Engineer: The target is the carbon storage regulator from Symmachiella.

Target sequence: MLVLTREVGQKVMFNGDIAATVSVIGRDFCDVNISHRDGRPISNVTLRIGMSRQELAHGVWGHLVRLTAQEKAHFAFEIPEGVTFAREA

Starting antibody Fv, numbered sequentially along each chain: VH: EVQLLESGGGLVQPGGSLRLSCAASGFTVGDNTMSWVRQAPGKGLEWVSTIIGDSNPTYDAESVKGRFTISRDNSKNTLYLQMNSLRAEDTAVYYCAKYDEVELGDEIIFWLDPWGQGTLVTVSS VL: QSALTQPRSVSGSPGQSVTISCTGTRSYFGNSNNISWYQQHPGKAPKVIIYDVSRRPSGVPDRFSGSKSGNTASLTISGLQAEDEADYYCSALVNMKELFGGGTKVTVL

This is the structural model for those sequences.
């Protein structure tokens, strides 16, 4: 299990082609855009403080742990065996 | 100078209720992630419940979900564990602990420091 | 029902080294450094001795070291001393839930 900070526009990659990009940081939620690496859209996921984990793609689950005053989101990720997972720094 | 002091342990019958308190000094409970960890006599450590600072989400172990509730009162700088429907298996020393954390790059690292000295809960008829 | 497996006990003579293993599944270790070690003397509260796989809090002697390889974290105590006789627990943070190993008793012969 991995706990990461992300700001708007930062992303993680699954299996080399699926991106989860933070698109909005609100007061108690974040919107995460799921797309291909080339930008073709797939879906959007809204993660809320206190909400159970949600599947992002390929059995990767995430949930929003907290939001900071500097508009950073703390995410916890569960990554199954066989899925590559990378931060696009 | 950061200190945690648990209280409220004792003998209780099965099915009973008990509320544990953890008085904190040297830091603000409401700004910090706090946990309860228990240890049955002669056994290992078992995590019980966690409350996240600032935004108040909670996480519970499956063994206590629906029966135990972690909470805090920021005006008293005190963490609580409300324990309902107690069972013999809940007999343990209950420790209050504070998460320390650090951001290393984009990863958040958590560990428990400090711990209180614990309060004994005995569930027996 | 611990998903983190530790040996029940290890022993060594003063001045020697002992290593405690903590083995989990890939989902606990593969992508995370949220791994800690706690020391507990009899009748006392646990105390953190290693966090972030290998970092020591202030005041913890450098004879305590930690590492991770694959799905196994290790705690090594070098220069073993009598006061190192205690129980040692590894832990991993999984989905914001703390998971402890079963504990290892270290005996100093």

Every structure and binding effect discussed here is a computational prediction, not a measurement.

In the first round, what does VH D106E do to binding?

Analyst: Predicted binding is essentially unchanged, so the parent stays. This CDR-H3 residue keeps its backbone pairing with target T5 and its salt bridge to R6, but loses R87. The longer acid appears tolerable.

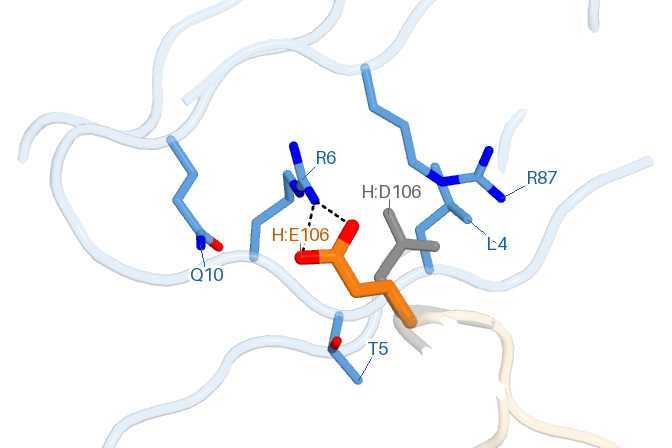
VH D106E near target T5, R6 and R87, with the old side chain gray, the new one orange and target residues blue. Throughout, dashed lines are the polar contacts of just the one model drawn; some don't hold up in repeat predictions, and the text doesn't count them.

Engineer: Would one expect VL M96F to bind less well than the parent?

Analyst: No, much better binding is expected, and it becomes the parent. In CDR-L3, methionine packs against target V65 alone, while phenylalanine also reaches M1 and A76, probably filling this hydrophobic patch better. VL N34 and L93 gain hydrogen bonds to the target's M1 backbone.

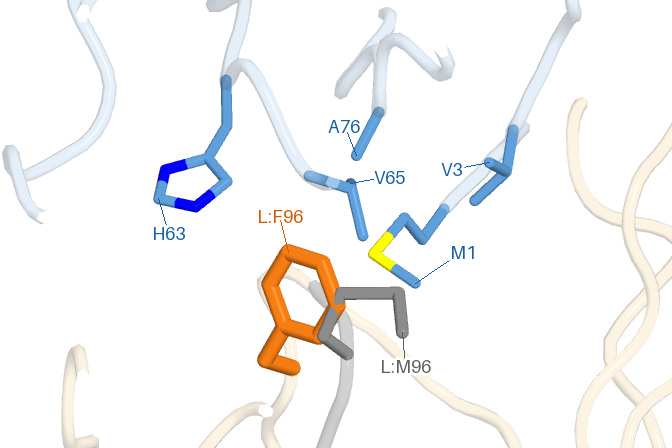
VL M96F among target M1, V65 and A76.

Engineer: Does VH E103Q help or hurt?

Analyst: Neither, by prediction, so it is not kept. In this parent the CDR-H3 glutamate only grazes target T5 and K72, and glutamine grazes T5. The charge seems to contribute little.

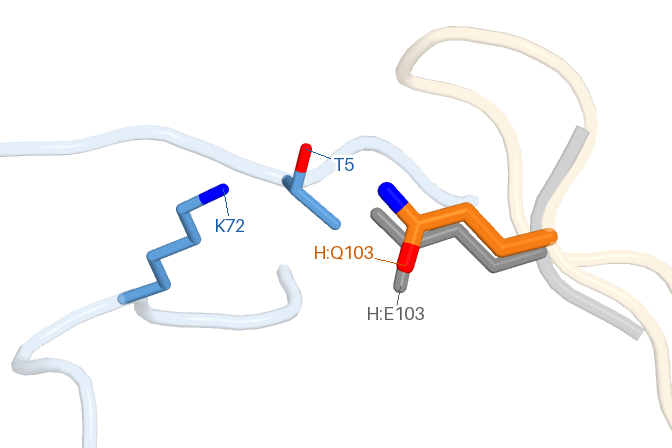
VH E103Q beside target T5 and K72.

Engineer: How would binding shift with VH D54N+P57L?

Analyst: It is predicted to weaken, and the parent stands. In CDR-H2, leucine rests on target G50 as proline does, while asparagine loses aspartate's light contact with R66. Removing a negative charge near arginine may cost something, but the two effects cannot be separated.

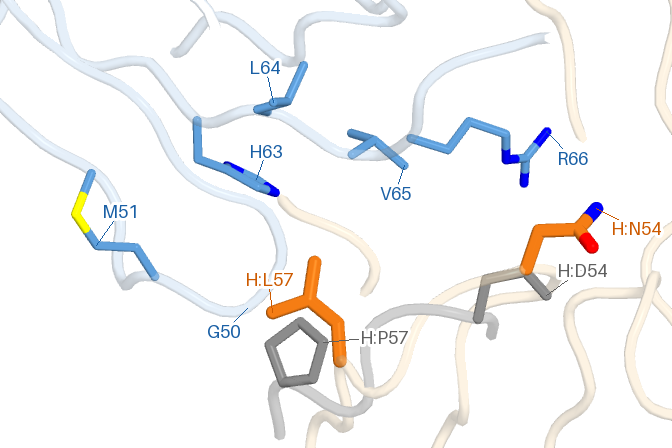
VH D54N+P57L near target G50 and R66.

Engineer: What follows from VH D106Q+I108H?

Analyst: Predicted binding falls sharply, with no reliable bound structure. In the parent, VH D106 bridges target R6 and R87, while VH I108 pairs with the V3 backbone and packs against V3, T5 and H74. Losing either the charge or the hydrophobic fit could unseat CDR-H3.

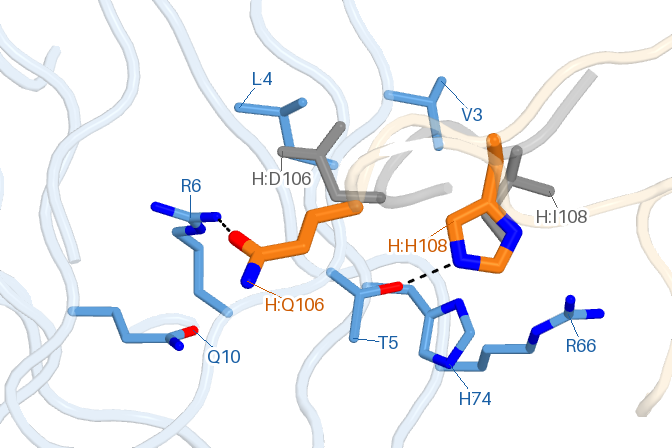
VH D106Q+I108H with target V3, T5, R6 and H74.

Engineer: Should we expect weaker binding from VL Y28F+L93R?

Analyst: Yes, far weaker binding is expected. The CDR-L1 tyrosine lies against target E78, I79 and P80, whereas phenylalanine makes no lasting contact. Arginine gives up leucine's packing and backbone bond with target M1, and plausibly suits that nonpolar residue poorly. Either substitution could be responsible.

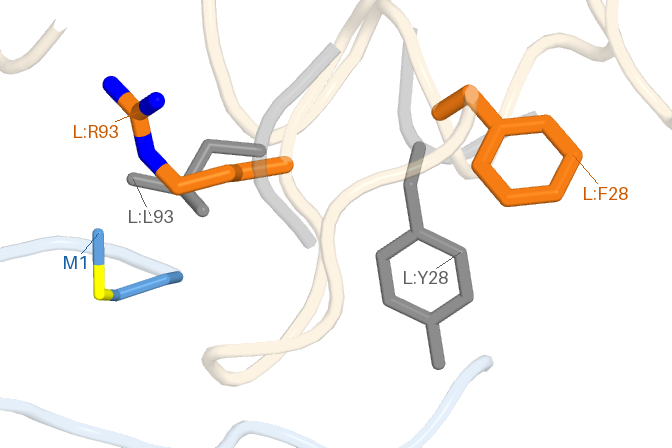
VL Y28F+L93R near target M1, with the old binder laid onto the new pose.

Engineer: Is VL F96L a help or a hindrance?

Analyst: A major hindrance, as modelled. Leucine still touches target M1, V65 and A76 and adds H63, but the bonds from VL N34 and L93 to M1 disappear. I infer that phenylalanine's shape helps seat the target's N-terminus, and hydrophobicity alone is insufficient.

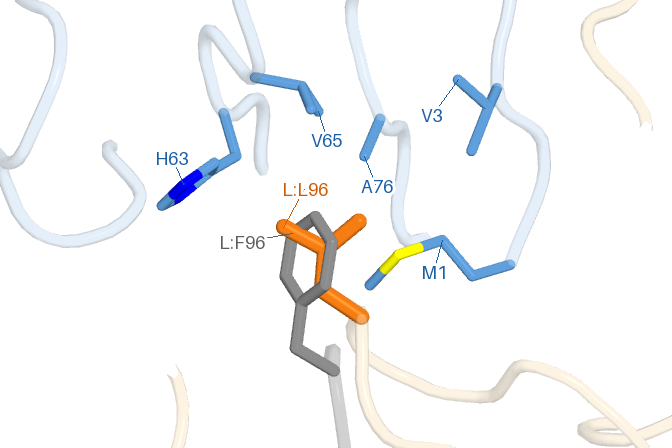
VL F96L among target M1, H63, V65 and A76.

Engineer: Where would VH D106L+VL F96W take binding?

Analyst: Steeply down, the predictions say. Leucine keeps the backbone pairing with target T5 but cannot form salt bridges to R6 and R87. Tryptophan hydrogen-bonds to target H63 and loses A76, while VH Y59 loses its own H63 bond. Lost charge, excess bulk or both may be to blame.

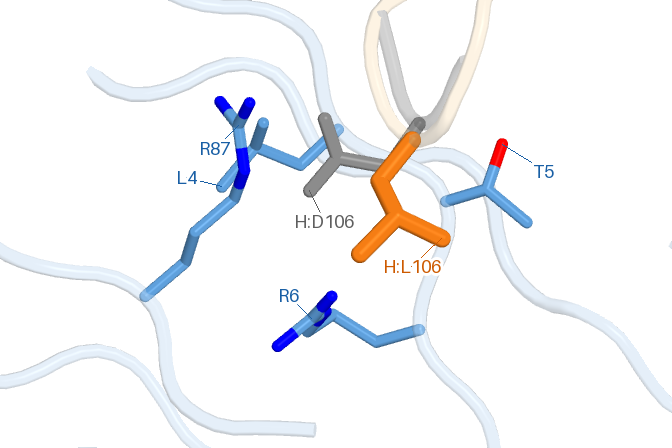
VH D106L near target T5, R6 and R87.

Engineer: What consequence does VH S55G+VL F96Y have?

Analyst: Computed binding becomes much weaker. Glycine removes the CDR-H2 serine's packing on target I49. Tyrosine trades target V65 for H63, and VH Y59 again loses its H63 bond. The hydroxyl may fit this patch badly, though it is not tested alone.

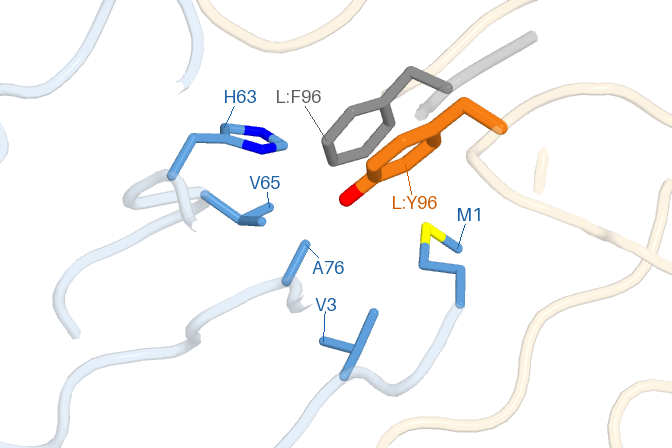
VL F96Y among target M1, H63, V65 and A76.

Engineer: Would VH D54N+F110L be expected to trail the parent?

Analyst: Yes, weaker binding is anticipated. Asparagine only brushes target I49 and R66, and the smaller leucine in CDR-H3 loosens phenylalanine's packing on V3. The VL N34 and L93 bonds to target M1 also go. Neither substitution can be singled out.

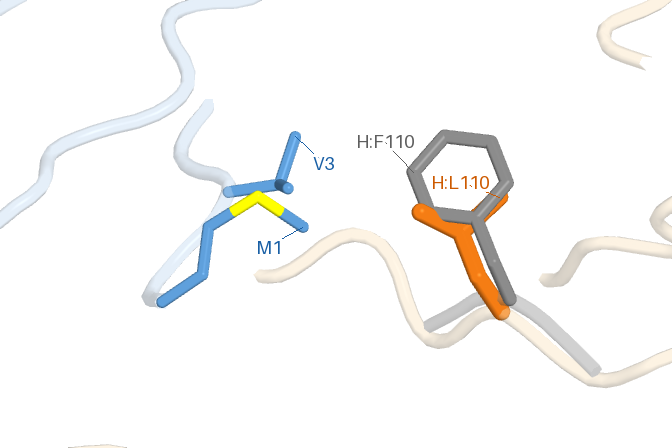
VH F110L beside target M1 and V3.

Engineer: Does VH I108S+VL S32V help or hurt?

Analyst: It is predicted to hurt badly, leaving no trustworthy complex. Serine is probably too small and polar to replace isoleucine against target V3, T5 and H74. In CDR-L1, valine lacks the hydroxyl that can bond to the target's M1 backbone. Both may matter.

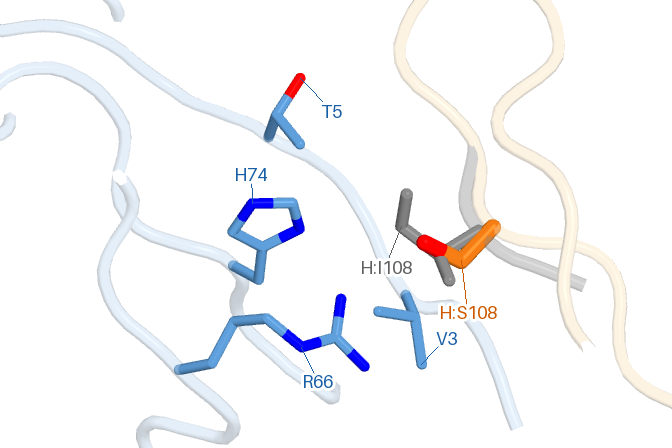
VH I108S near target V3, T5 and H74.

Engineer: How would binding respond to VL G30E+K97H?

Analyst: It is predicted to strengthen, and this pair enters the parent. Neither original residue has a stable target contact. Afterwards the CDR-L1 glutamate just skims target E81, and the CDR-L3 histidine stays clear. VH E103 gains packing on target T5, but the contacts do not really explain the gain.

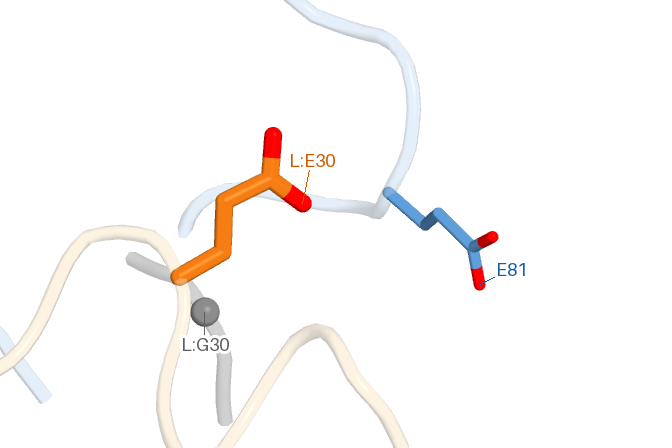
VL G30E beside target E81.

Engineer: What is the effect of VH I52A+VL L93I?

Analyst: Modelled binding is far weaker, and no dependable pose emerges. VH I52 only grazes target H63 in the parent, though it may support CDR-H2. VL L93 packs and bonds with target M1, which isoleucine's branching near the backbone could disturb. The cause remains uncertain.

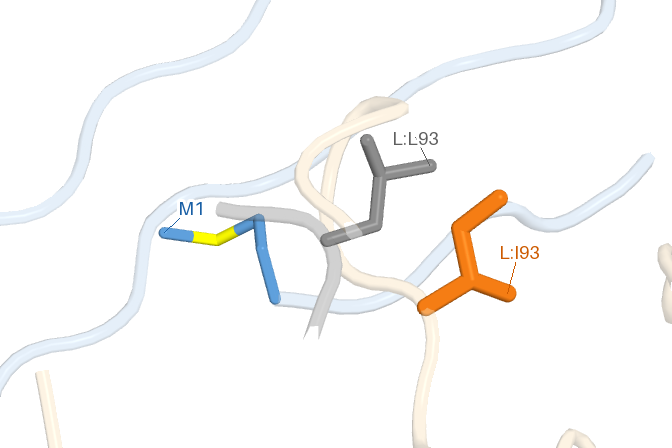
VL L93I beside target M1.

Engineer: Would one anticipate poorer binding with VH D54N+VL F96M?

Analyst: Yes, much poorer binding is anticipated. Asparagine loses the salt bridge that aspartate makes to target R66 in this parent. Methionine retreats to target V65 alone, and the VL N34 and L93 bonds to M1 vanish, mirroring the second round.

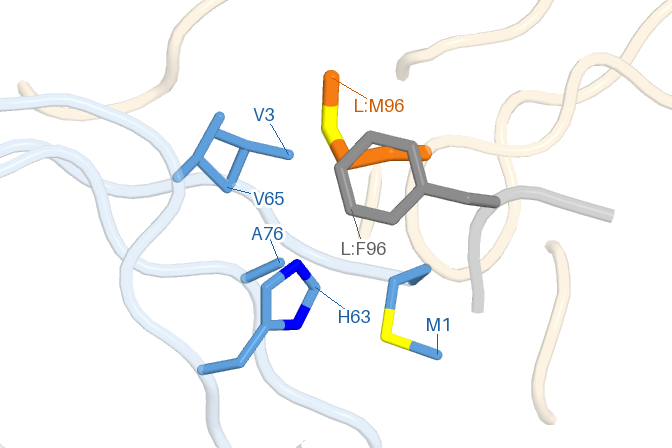
VL F96M among target M1, H63, V65 and A76.

Engineer: Is VH D106H+VL F96S helpful or harmful?

Analyst: Very harmful by prediction, with no convincing bound arrangement. Histidine offers no negative charge to target R6 and R87, and serine cannot cover M1, H63, V65 and A76. Two anchors are probably compromised together.

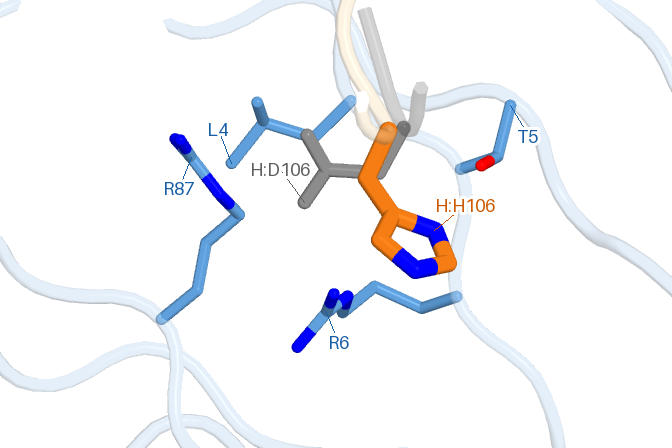
VH D106H near target T5, R6 and R87.

Engineer: Which way would VH P57L+W111Y move binding?

Analyst: It is predicted to strengthen, so both are kept. Leucine extends proline's contact with target G50 to S52, while VH 111 in CDR-H3 has no steady contact with either side chain. VH D31 and VL E30 gain hydrogen bonds to target R66 and G82, respectively. Credit cannot be divided, but P57L appearing here makes D54N the likelier culprit in round four.

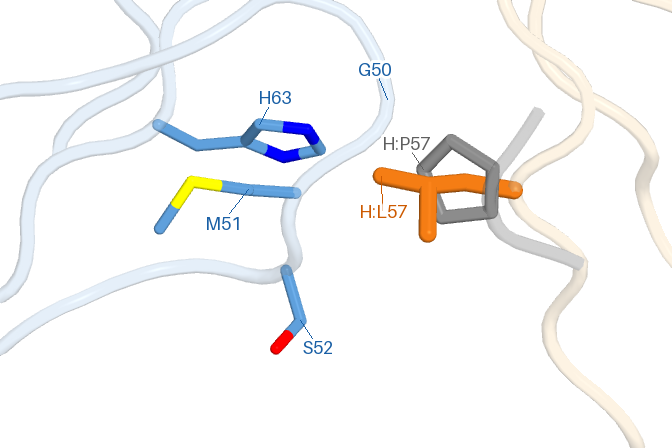
VH P57L near target G50 and S52.

Engineer: Which design comes out best overall?

Analyst: This one, carrying VH P57L+W111Y and VL G30E+M96F+K97H. It is predicted to bind far better than the start, with a confidently modelled interface.

Final sequences: VH: EVQLLESGGGLVQPGGSLRLSCAASGFTVGDNTMSWVRQAPGKGLEWVSTIIGDSNLTYDAESVKGRFTISRDNSKNTLYLQMNSLRAEDTAVYYCAKYDEVELGDEIIFYLDPWGQGTLVTVSS VL: QSALTQPRSVSGSPGQSVTISCTGTRSYFENSNNISWYQQHPGKAPKVIIYDVSRRPSGVPDRFSGSKSGNTASLTISGLQAEDEADYYCSALVNFHELFGGGTKVTVL

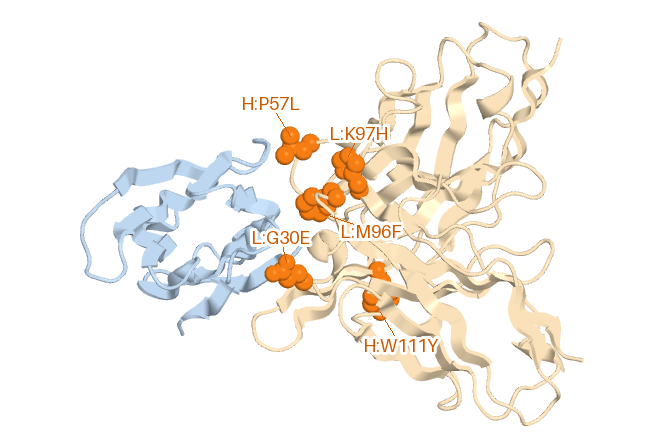
The final complex, with the target pale blue, the binder pale orange and side chains differing from the start as orange spheres.

Engineer: So what does this target want from a binder?

Analyst: The predictions most clearly favor phenylalanine at VL 96, against target M1, H63 and V65. Leucine and methionine do much worse there, as do tryptophan, tyrosine and serine within pairs. The predictions also favor keeping VL S32, N34 and L93 bonded to the target's N-terminus.

The other lessons rest mainly on paired substitutions and are less certain. CDR-H3 pairs with the target's first strand and appears to need hydrophobic VH I108 and F110 over target V3. Acids suit the target's arginines: aspartate or glutamate at VH 106 for R6, and aspartate at VH 54 for R66. The charge at VH 103 seems dispensable, and leucine is accommodated at VH 57. Avoid neutralizing VH 54 or 106, making VH 108 polar, or disturbing the packing around target M1.